Student: A tryptophan sits on one strand of the site we want to cover, on a DUF1566 domain-containing protein. The target sequence is: MIARSLPVLVLLVACGSEAAKTAPAPADAPPAKAAEPPAKAQPFAEPKMNPPAPPEGAALLADRKQPRYVQRCDAGHPCPDLLQPAGETHCRDLDLGGFKHWRLPDRDEVKRFGEIAGLEQAEGFHWTRTAFAEDAAQAWIVDPKSGQETTIPRDRKPFRVRCVFEP

The binder is a nanobody, numbered sequentially along its chain, and it starts as: QVQLVESGGGLVQAGGSLRLSCAASGIISSFSQMAWYRQDPGKQRALVARILKSGIIDYDDSVKGRFTISRDNAKNTVHLQMNSLKPEDTAVYYCNAFDWERIPSYWGQGTQVTVSS

Computed backbone of the complex, before any changes:
């Protein structure tokens, strides 16, 4: 058994076919590698079939590259004021419209919340997941109504937490 | 109550320069952030440049290399040197001072910058 490295010449001679093609697991046994499989460009069939319709309790933030669902705040799914780390956990645990794995918005996403009519509790600073590049203990907060933005330590003060989902 | 007073706006040809200034008045302590915002008609204000109390500076990508923000902490003034101006720089520019321990923040009245081609 041999590594098939070089027996090129010989292989022409006979073998034809051994079941050896199912060689034992890769020598380095990468149990979980998940090397992104869809390498074969099977004309990736779902390029933009995402429906633009958000689930009940969310609104669409349209984007020609990557649309987002933005949580609407209501009694069943409130948008609390929390410290930034608690906000990250809150969004990760949100189950809205059958979707899980919500997250805090990026800085640029909050700036676009004003494009959505009728968002409740939309005034005031909102937490983002965007770290301050010069000090990761701080994150950006953005007021989507005024456009004002700044950085503040993640554990300093509570601000609005409104979650987004990447459909 | 702090009042911010802007000056230095005006009309300038493309490629030219302007220097905006903003002075704070009233009872003043060091702010954690001073900034310049711009506002286009029908849009919300957008951050152009900010300078933190620490001296750290951020610029919007569209102005990096052309605009320079500076601050005199003793006088609580901030300046925006605007070089190589383009018609796209035409907007109302607002000075802003922010201190997260003393909300609300303070805004100037705005100064018009117009860059003709």
């Amino acid at each position: 058994m041999i590594a098939r490295s070089l027996p090129v010449l010989v292989l022409l001679v006979a073998c034809g076919s051994e079941a050896a093609k199912t060689a034992p697991a890769p020598a380095d046994a990468p149990p979980a590698k998940a090397a992104e499989p869809p390498a074969k460009a099977q004309p990736f069939a779902e390029p933009k079939m995402n429906p633009p319709a958000p689930p009940e309790g969310a609104a669409l933030l349209a984007d020609r590259k990557q649309p987002r669902y933005v949580q609407r705040c209501d009694a069943g799914h409130p948008c609390p004021d929390l410290l930034q780390p608690a906000g990250e956990t809150h969004c990760r645990d949100l189950d809205l419209g059958g979707f899980k794995h919500w997250r805090l918005p990026d800085r640029d996403e909050v700036k676009r919340f004003g494009e959505i009519a009728g968002l409740e509790q939309a005034e005031g600073f909102h937490w983002t997941r965007t770290a301050f590049a010069e000090d990761a203990a701080q994150a950006w907060i953005v007021d989507p109504k005024s456009g004002q933005e700044t950085t503040i330590p993640r554990d300093r003060k509570p601000f609005r937490v409104r979650c987004v989902f990447e459909p | 109550q702090v009042q911010l007073v802007e000056s230095g706006g005006g009309l300038v040809q493309a490629g030219g320069s302007l220097r905006l200034s903003c002075a704070a008045s009233g009872i003043i302590s060091s702010f954690s952030q001073m900034a310049w915002y711009r506002q286009d008609p029908g849009k919300q204000r957008a951050l152009v440049a900010r300078i933190l109390k620490s001296g750290i500076i951020d610029y919007d990508d569209s102005v990096k290399g052309r605009f320079t923000i500076s601050r005199d902490n003793a006088k609580n003034t901030v300046h925006l040197q605007m070089n190589s101006l383009k018609p796209e720089d035409t907007a109302v520019y607002y000075c802003n001072a922010f201190d997260w321990e003393r909300i609300p923040s303070y805004w100037g009245q705005g100064t018009q910058v117009t860059v003709s081609s």

How does it meet that tryptophan?

Tutor: The structures and binding outcomes here are all computed, not measured. Binder Leu47 and Arg50 rest against it, the target's Trp140. Nearby, binder Gln33 and Tyr37 hydrogen-bond to the backbone of target Glu149, and binder Glu101 forms a salt bridge with target Arg156.

Student: Do the binder mutations Leu52→Pro and Phe98→Tyr cost us any binding?

Tutor: Yes, predicted binding falls, so the starting design stays. In CDR2, Leu52 grazes target Phe132, whereas proline makes no stable contact. In CDR3, Tyr98 keeps target Phe125 but trades Thr150 for Gln148. Binder Gln33 also loses its backbone hydrogen bond. Either mutation could be responsible.

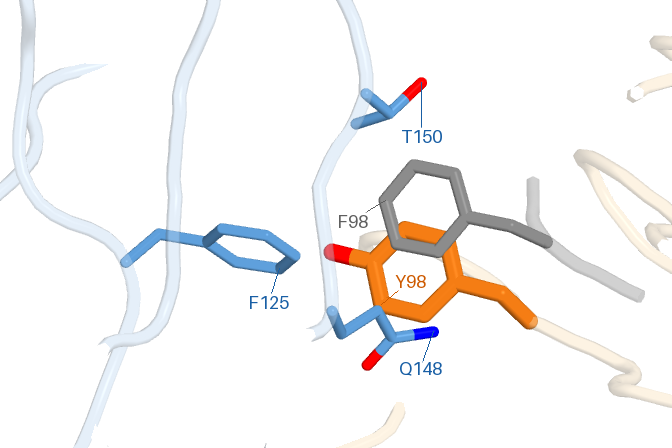
Phe98→Tyr, with the old side chain gray, the new one orange, and target Phe125, Gln148 and Thr150 blue. Dashes in these pictures mark polar contacts in a single prediction; the text counts only contacts that most of the models share.

Student: Is Trp100→Lys with Ile103→Phe bad news for binding?

Tutor: No, the prediction is good news, and this becomes the best design so far. Trp100 lies against target Ile152 and Arg156, contacts that lysine gives up. But where Ile103 has no regular partner, phenylalanine reaches target Phe125, Lys157 and Phe159. A ring plausibly suits that aromatic patch, though the two CDR3 mutations are not tested apart.

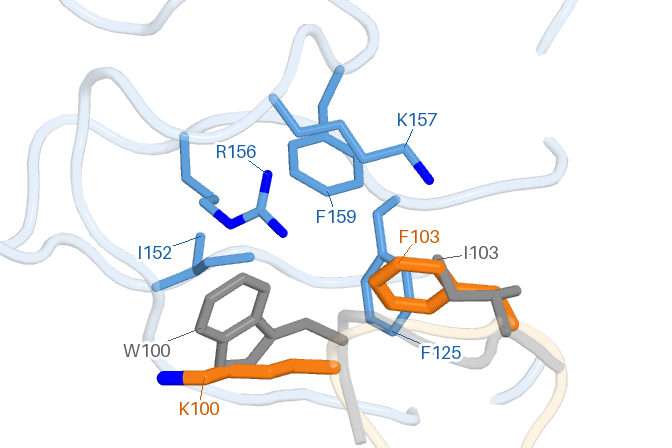
Trp100→Lys and Ile103→Phe with target Phe125, Ile152, Arg156, Lys157 and Phe159.

Student: On that background, should Leu52→Arg be considered a gain-of-binding variant?

Tutor: No, it loses a great deal of predicted binding. Leu52 now sits against target Phe132, and with arginine the binder cannot be placed reliably. A long, charged side chain may be a poor substitute in a hydrophobic contact.

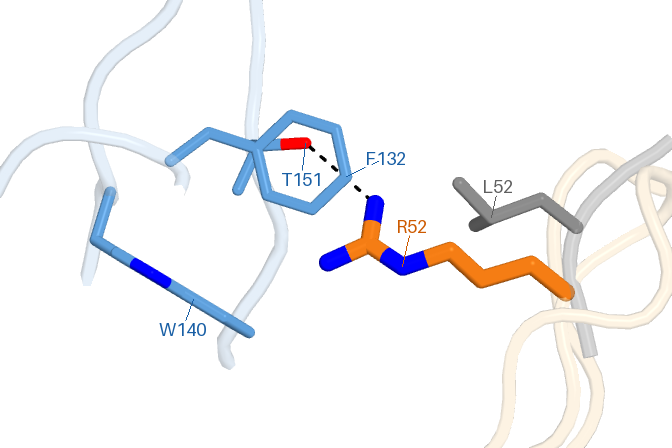
Leu52→Arg with target Phe132, Trp140 and Thr151.

Student: Quick question: does Leu52→Tyr with Asp58→Ser make it bind better?

Tutor: No, it is predicted to bind far worse. Beforehand, Leu52 meets target Phe132, while Asp58 only brushes that ring and target Trp140. The variant yields no trustworthy complex, so contacts cannot tell us whether added bulk or lost charge matters more.

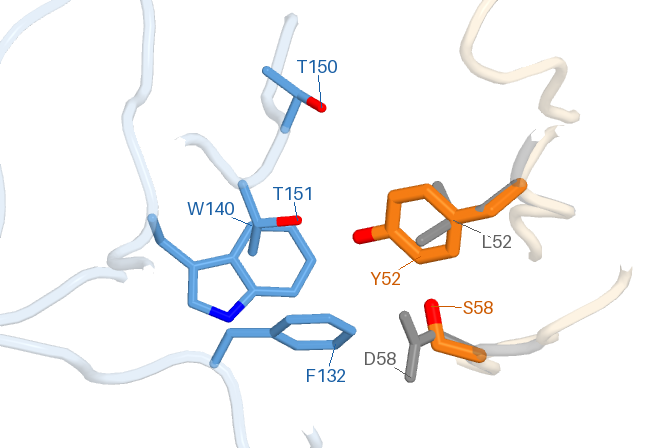
Leu52→Tyr and Asp58→Ser, overlaid on the earlier pose, with target Phe132 and Trp140.

Student: Is Glu101→Pro likely to harm binding?

Tutor: Yes, severe harm is predicted. Glu101 pairs with target Arg156, and with proline no clear binding mode emerges. Proline both removes the negative charge and restricts the backbone, so the cause could be the missing salt bridge, a reshaped CDR3, or both.

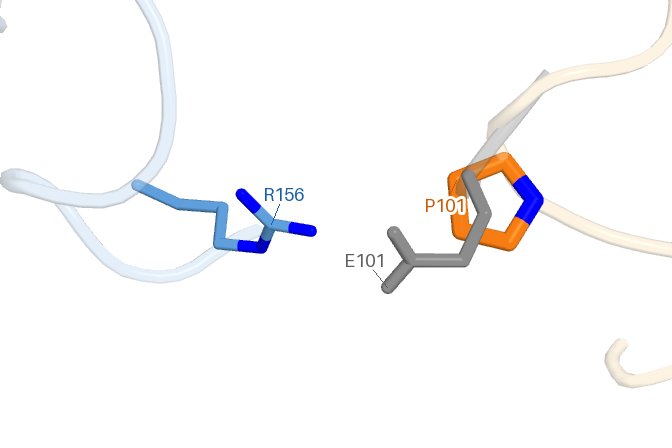
Glu101→Pro, overlaid on the earlier pose, with target Arg156.

Student: What is the effect of Leu52→Phe with Glu101→Leu?

Tutor: Negative, and strongly so in the prediction. The variant alters the contact with target Phe132 and removes the charge facing target Arg156, and its placement becomes uncertain. Leucine cannot form a salt bridge, but we cannot separate that from the change at binder position 52.

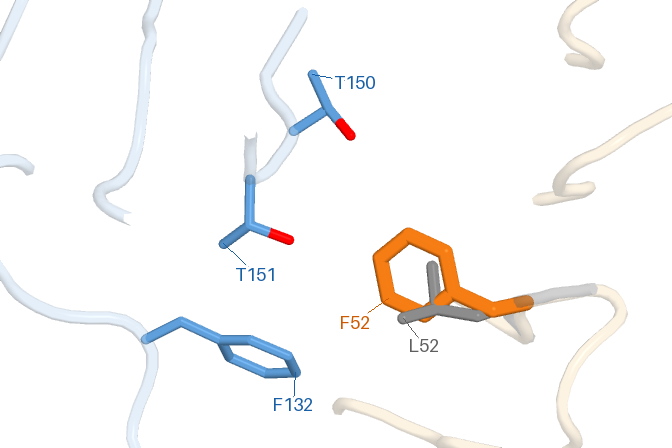
Leu52→Phe, overlaid on the earlier pose, with target Phe132, Thr150 and Thr151.

Student: Do we give up any binding with Leu52→Phe and Ile56→Thr?

Tutor: Yes, the computed loss is large. Both original side chains lean on target Phe132, and Ile56 also touches target Glu134. No convincing arrangement appears for the variant. Perhaps a bulkier ring beside a smaller, more polar neighbor spoils the fit around Phe132.

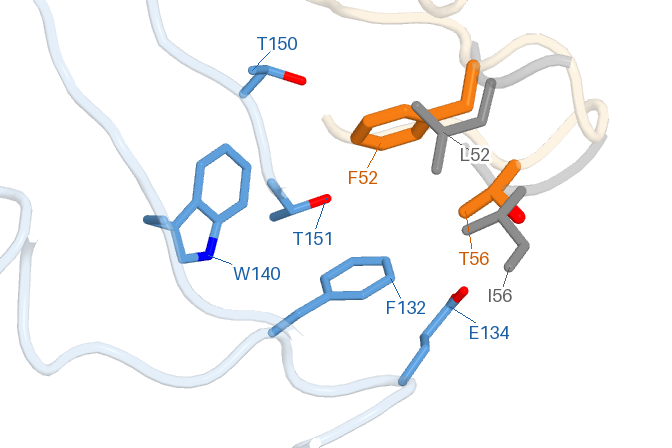
Ile56→Thr and Leu52→Phe with target Phe132, Glu134 and Trp140.

Student: Would Ile56→Lys with Asn96→Ser be bad news?

Tutor: Yes, very bad news for predicted binding. Lys56 gains a salt bridge to target Glu134, and Ser96 keeps the hydrogen bond that Asn96 makes to target Gln148. Yet the binder shifts, and its positions 52 and 56 both leave target Phe132. A new charge pair apparently need not repay lost packing, although the serine may contribute too.

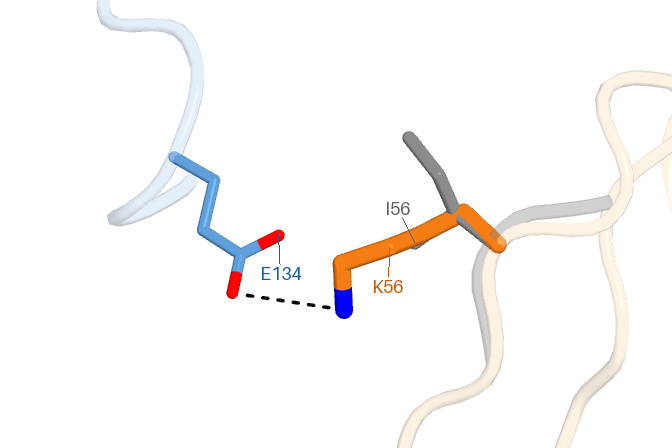
Ile56→Lys with target Glu134, the old binder overlaid on the new pose.

Student: Does Gln33→Tyr count as a gain-of-binding variant?

Tutor: No, modelled binding drops sharply. Gln33, in CDR1, hydrogen-bonds to target Thr150 and the backbone of Glu149, while the tyrosine variant has no dependable pose. A slim amide can donate and accept hydrogen bonds along a strand, in a geometry that a rigid ring probably cannot copy.

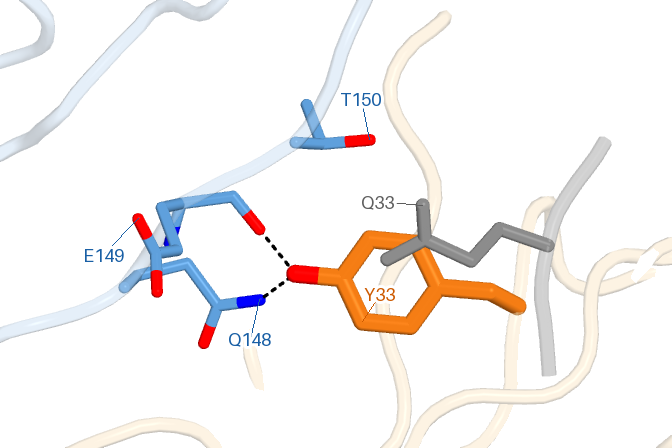
Gln33→Tyr with target Gln148, Glu149 and Thr150.

Student: Briefly, does Arg50→Tyr with Ser105→Met improve binding?

Tutor: No, binding is expected to be much weaker. Arg50 lies against target Trp140 and Thr151, hydrogen-bonding to the latter, and Ser105 hydrogen-bonds to target Gln148. The new complex is too uncertain to read. Both bonds may be disrupted, but neither mutation can be singled out.

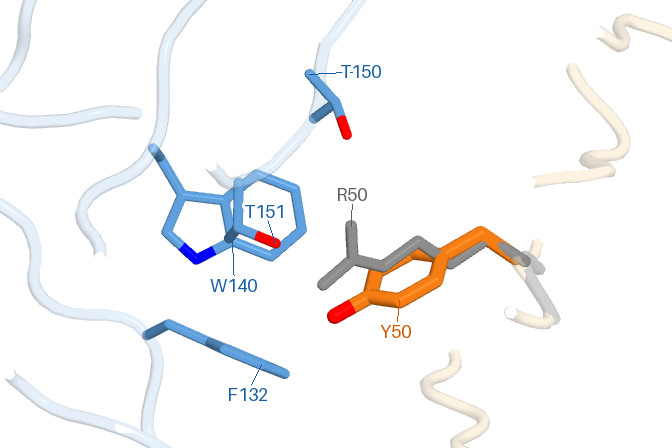
Arg50→Tyr, overlaid on the earlier pose, with target Phe132, Trp140, Thr150 and Thr151.

Student: Is Asn96→Thr likely to be harmful?

Tutor: Yes, it is predicted to be very harmful. Threonine loses the hydrogen bond to target Gln148 and finds no lasting replacement. The binder moves, bringing its Gln44 against target Gly147. Since serine keeps that bond in the earlier variant, threonine's branching may be the obstacle, though the pose shifts in both.

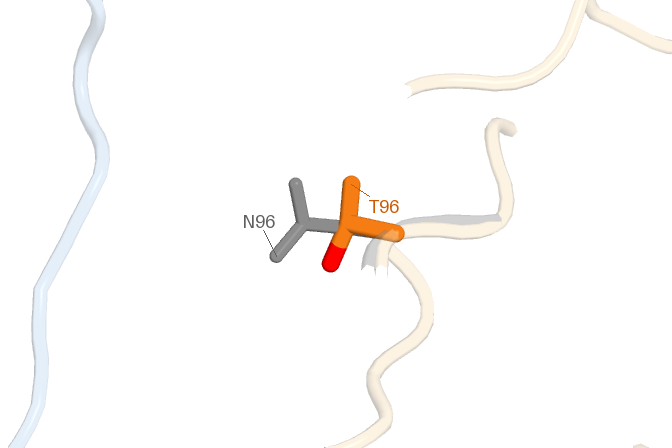
Asn96→Thr, with the old binder overlaid on the new pose and no target residue near enough to draw.

Student: How would you sum up the effect of Phe98→Met?

Tutor: Positive: predicted binding improves, and Met98 joins Lys100 and Phe103 in the best design so far. Methionine touches target Phe125, Gln148 and Thr150, just as Phe98 does by this stage. The difference appears at binder Phe103, which now also reaches target Ile141. The flexible methionine may let that ring settle further in.

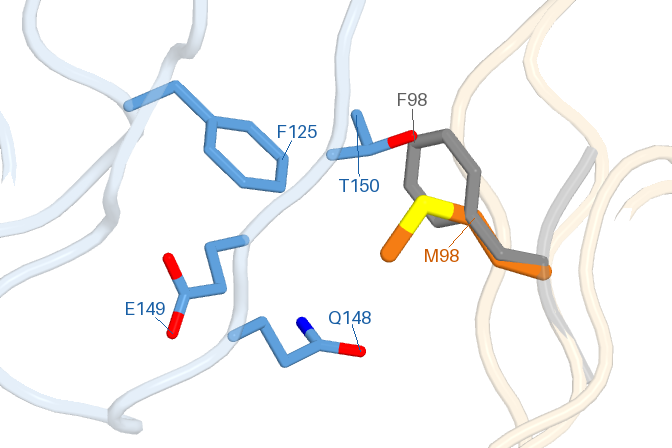
Phe98→Met with target Phe125, Gln148, Glu149 and Thr150.

Student: From there, do Asp58→Leu and Met98→Leu cost us anything?

Tutor: Yes, a lot of predicted binding. Leu98 keeps target Thr150 but loses Phe125 and Gln148. Leu58 presses on target Phe132 and Trp140, which aspartate hardly reaches, while binder Leu52 and Ile56 come off Phe132. Binder Arg50 leaves Trp140 and gains a hydrogen bond to Thr150. The new packing seems to displace the old, though both mutations may hurt.

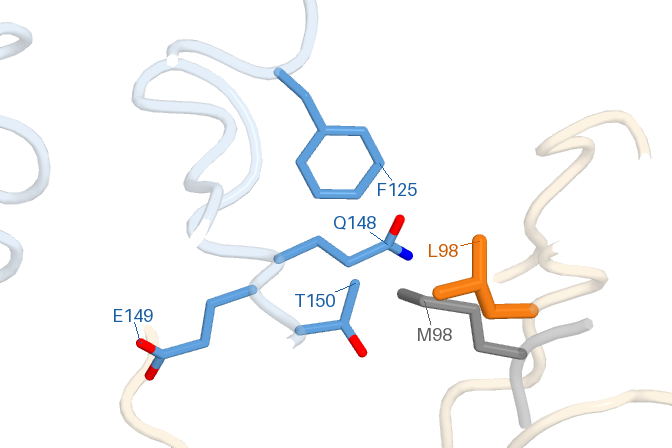
Met98→Leu with target Phe125, Gln148, Glu149 and Thr150.

Student: Is Asp58→Val alone bad news?

Tutor: Yes, the predicted setback is large. Valine makes fuller contact with target Phe132 than aspartate does, but the binder shifts. Its Leu52 and Ile56 lose that ring, and Ile56 also loses target Glu134, while binder Arg50 again bonds to target Thr150. This suggests that a hydrophobic residue at 58 competes with its neighbors.

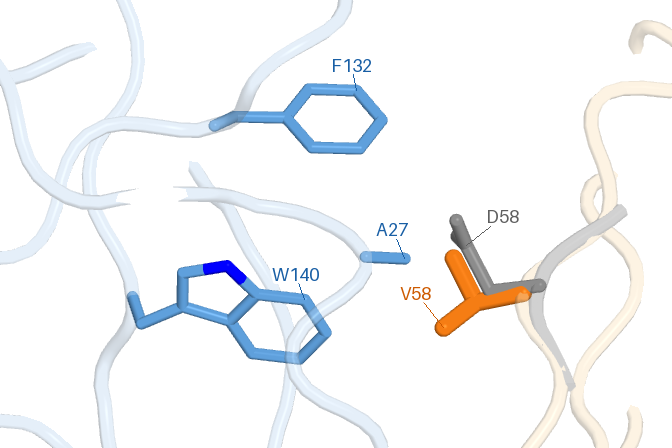
Asp58→Val with target Ala27, Phe132 and Trp140, the old binder overlaid on the new pose.

Student: Should we call Phe103→Tyr a gain-of-binding variant?

Tutor: No, computed binding is far worse, and no credible pose is found. Phe103 nestles among target Phe125, Ile141, Ile152, Lys157 and Phe159. Tyrosine adds only a hydroxyl, but this largely nonpolar pocket may offer it neither room nor a hydrogen-bond partner.

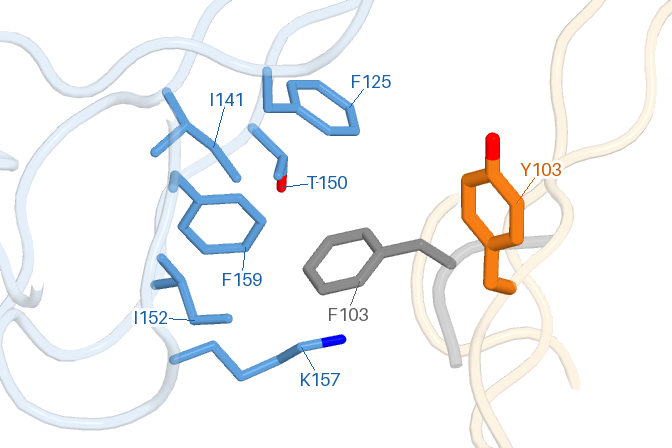
Phe103→Tyr, overlaid on the earlier pose, with target Phe125, Ile141, Ile152, Lys157 and Phe159.

Student: A quick one: does Met98→Tyr make it bind better?

Tutor: No, it is modelled as binding much worse. Tyrosine retains target Phe125 and Thr150 but loses Gln148. Binder Phe103 no longer reaches target Ile141, and binder Gln44 moves its hydrogen bond from the backbone of target Pro144 to that of Gly147. That fits the idea that a ring at 98 hinders the seating of Phe103.

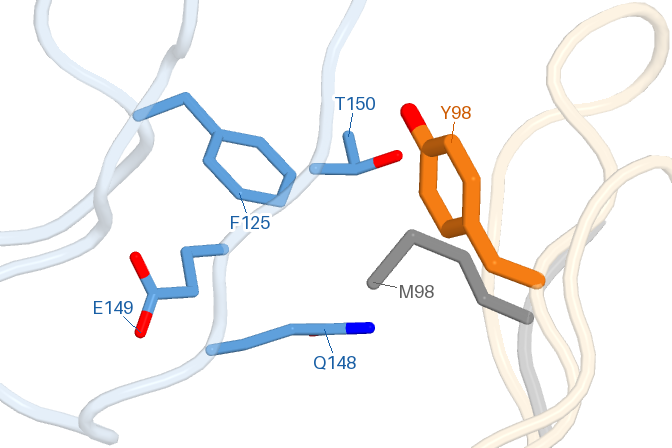
Met98→Tyr with target Phe125, Gln148, Glu149 and Thr150.

Student: Is Met98→Tyr together with Glu101→Gln likely to do harm?

Tutor: Yes, predicted binding is far below that of the best design so far. Glutamine resembles glutamate in shape but lacks its charge, and the salt bridge to target Arg156 disappears. Tyr98 again misses target Gln148. Binder Ile56, Asn96 and Phe103 also lose target Phe132, Gln148 and Ile141, respectively. Tyr98 is already damaging alone, so glutamine's share is unclear.

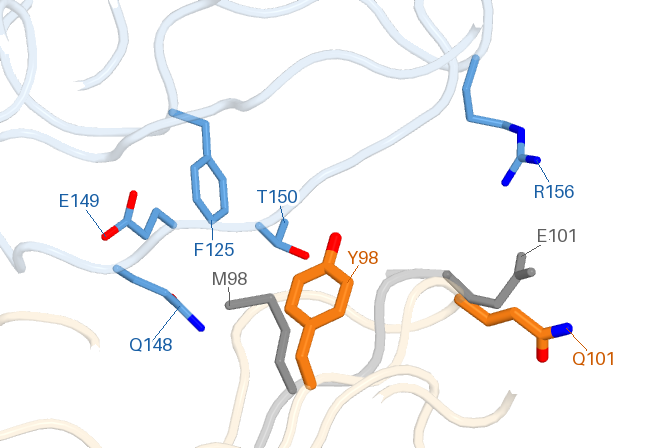
Met98→Tyr and Glu101→Gln with target Phe125, Gln148, Thr150 and Arg156.

Student: Which design comes out best overall?

Tutor: The one carrying Trp100→Lys, Ile103→Phe and Phe98→Met. It is predicted to bind far better than the start, with a confidently modelled interface in which Lys100 now touches target Thr150 and hydrogen-bonds to the backbone of Thr151. Its sequence is: QVQLVESGGGLVQAGGSLRLSCAASGIISSFSQMAWYRQDPGKQRALVARILKSGIIDYDDSVKGRFTISRDNAKNTVHLQMNSLKPEDTAVYYCNAMDKERFPSYWGQGTQVTVSS

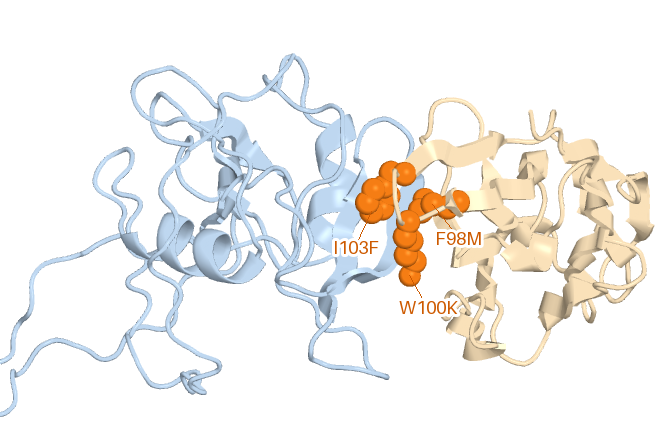
The whole final complex, with the target pale blue, the binder pale orange, and side chains that differ from the start as orange spheres.

Student: So what does this target want from a binder?

Tutor: The predictions favor phenylalanine at binder position 103, in the pocket around target Phe125, Ile141 and Phe159, with flexible methionine at 98. They favor aliphatic Leu52 and Ile56 against target Phe132, and an acidic Glu101 opposite target Arg156.

Along the target strand from Gln148 to Thr151, they favor hydrogen bonds from binder Gln33, Tyr37, Arg50, Asn96 and Ser105. The binder's framework also contributes Leu47 against target Trp140, Trp107 against Gln148, and Gln44 bonded to the Pro144 backbone, though no variant tests those three.

They disfavor tyrosine at binder positions 33, 98 and 103, arginine or bulky rings at 52, threonine at 96, proline at 101 and hydrophobic residues at 58, with some of that evidence coming from paired mutations. Above all, they favor new contacts that leave the existing ones in place.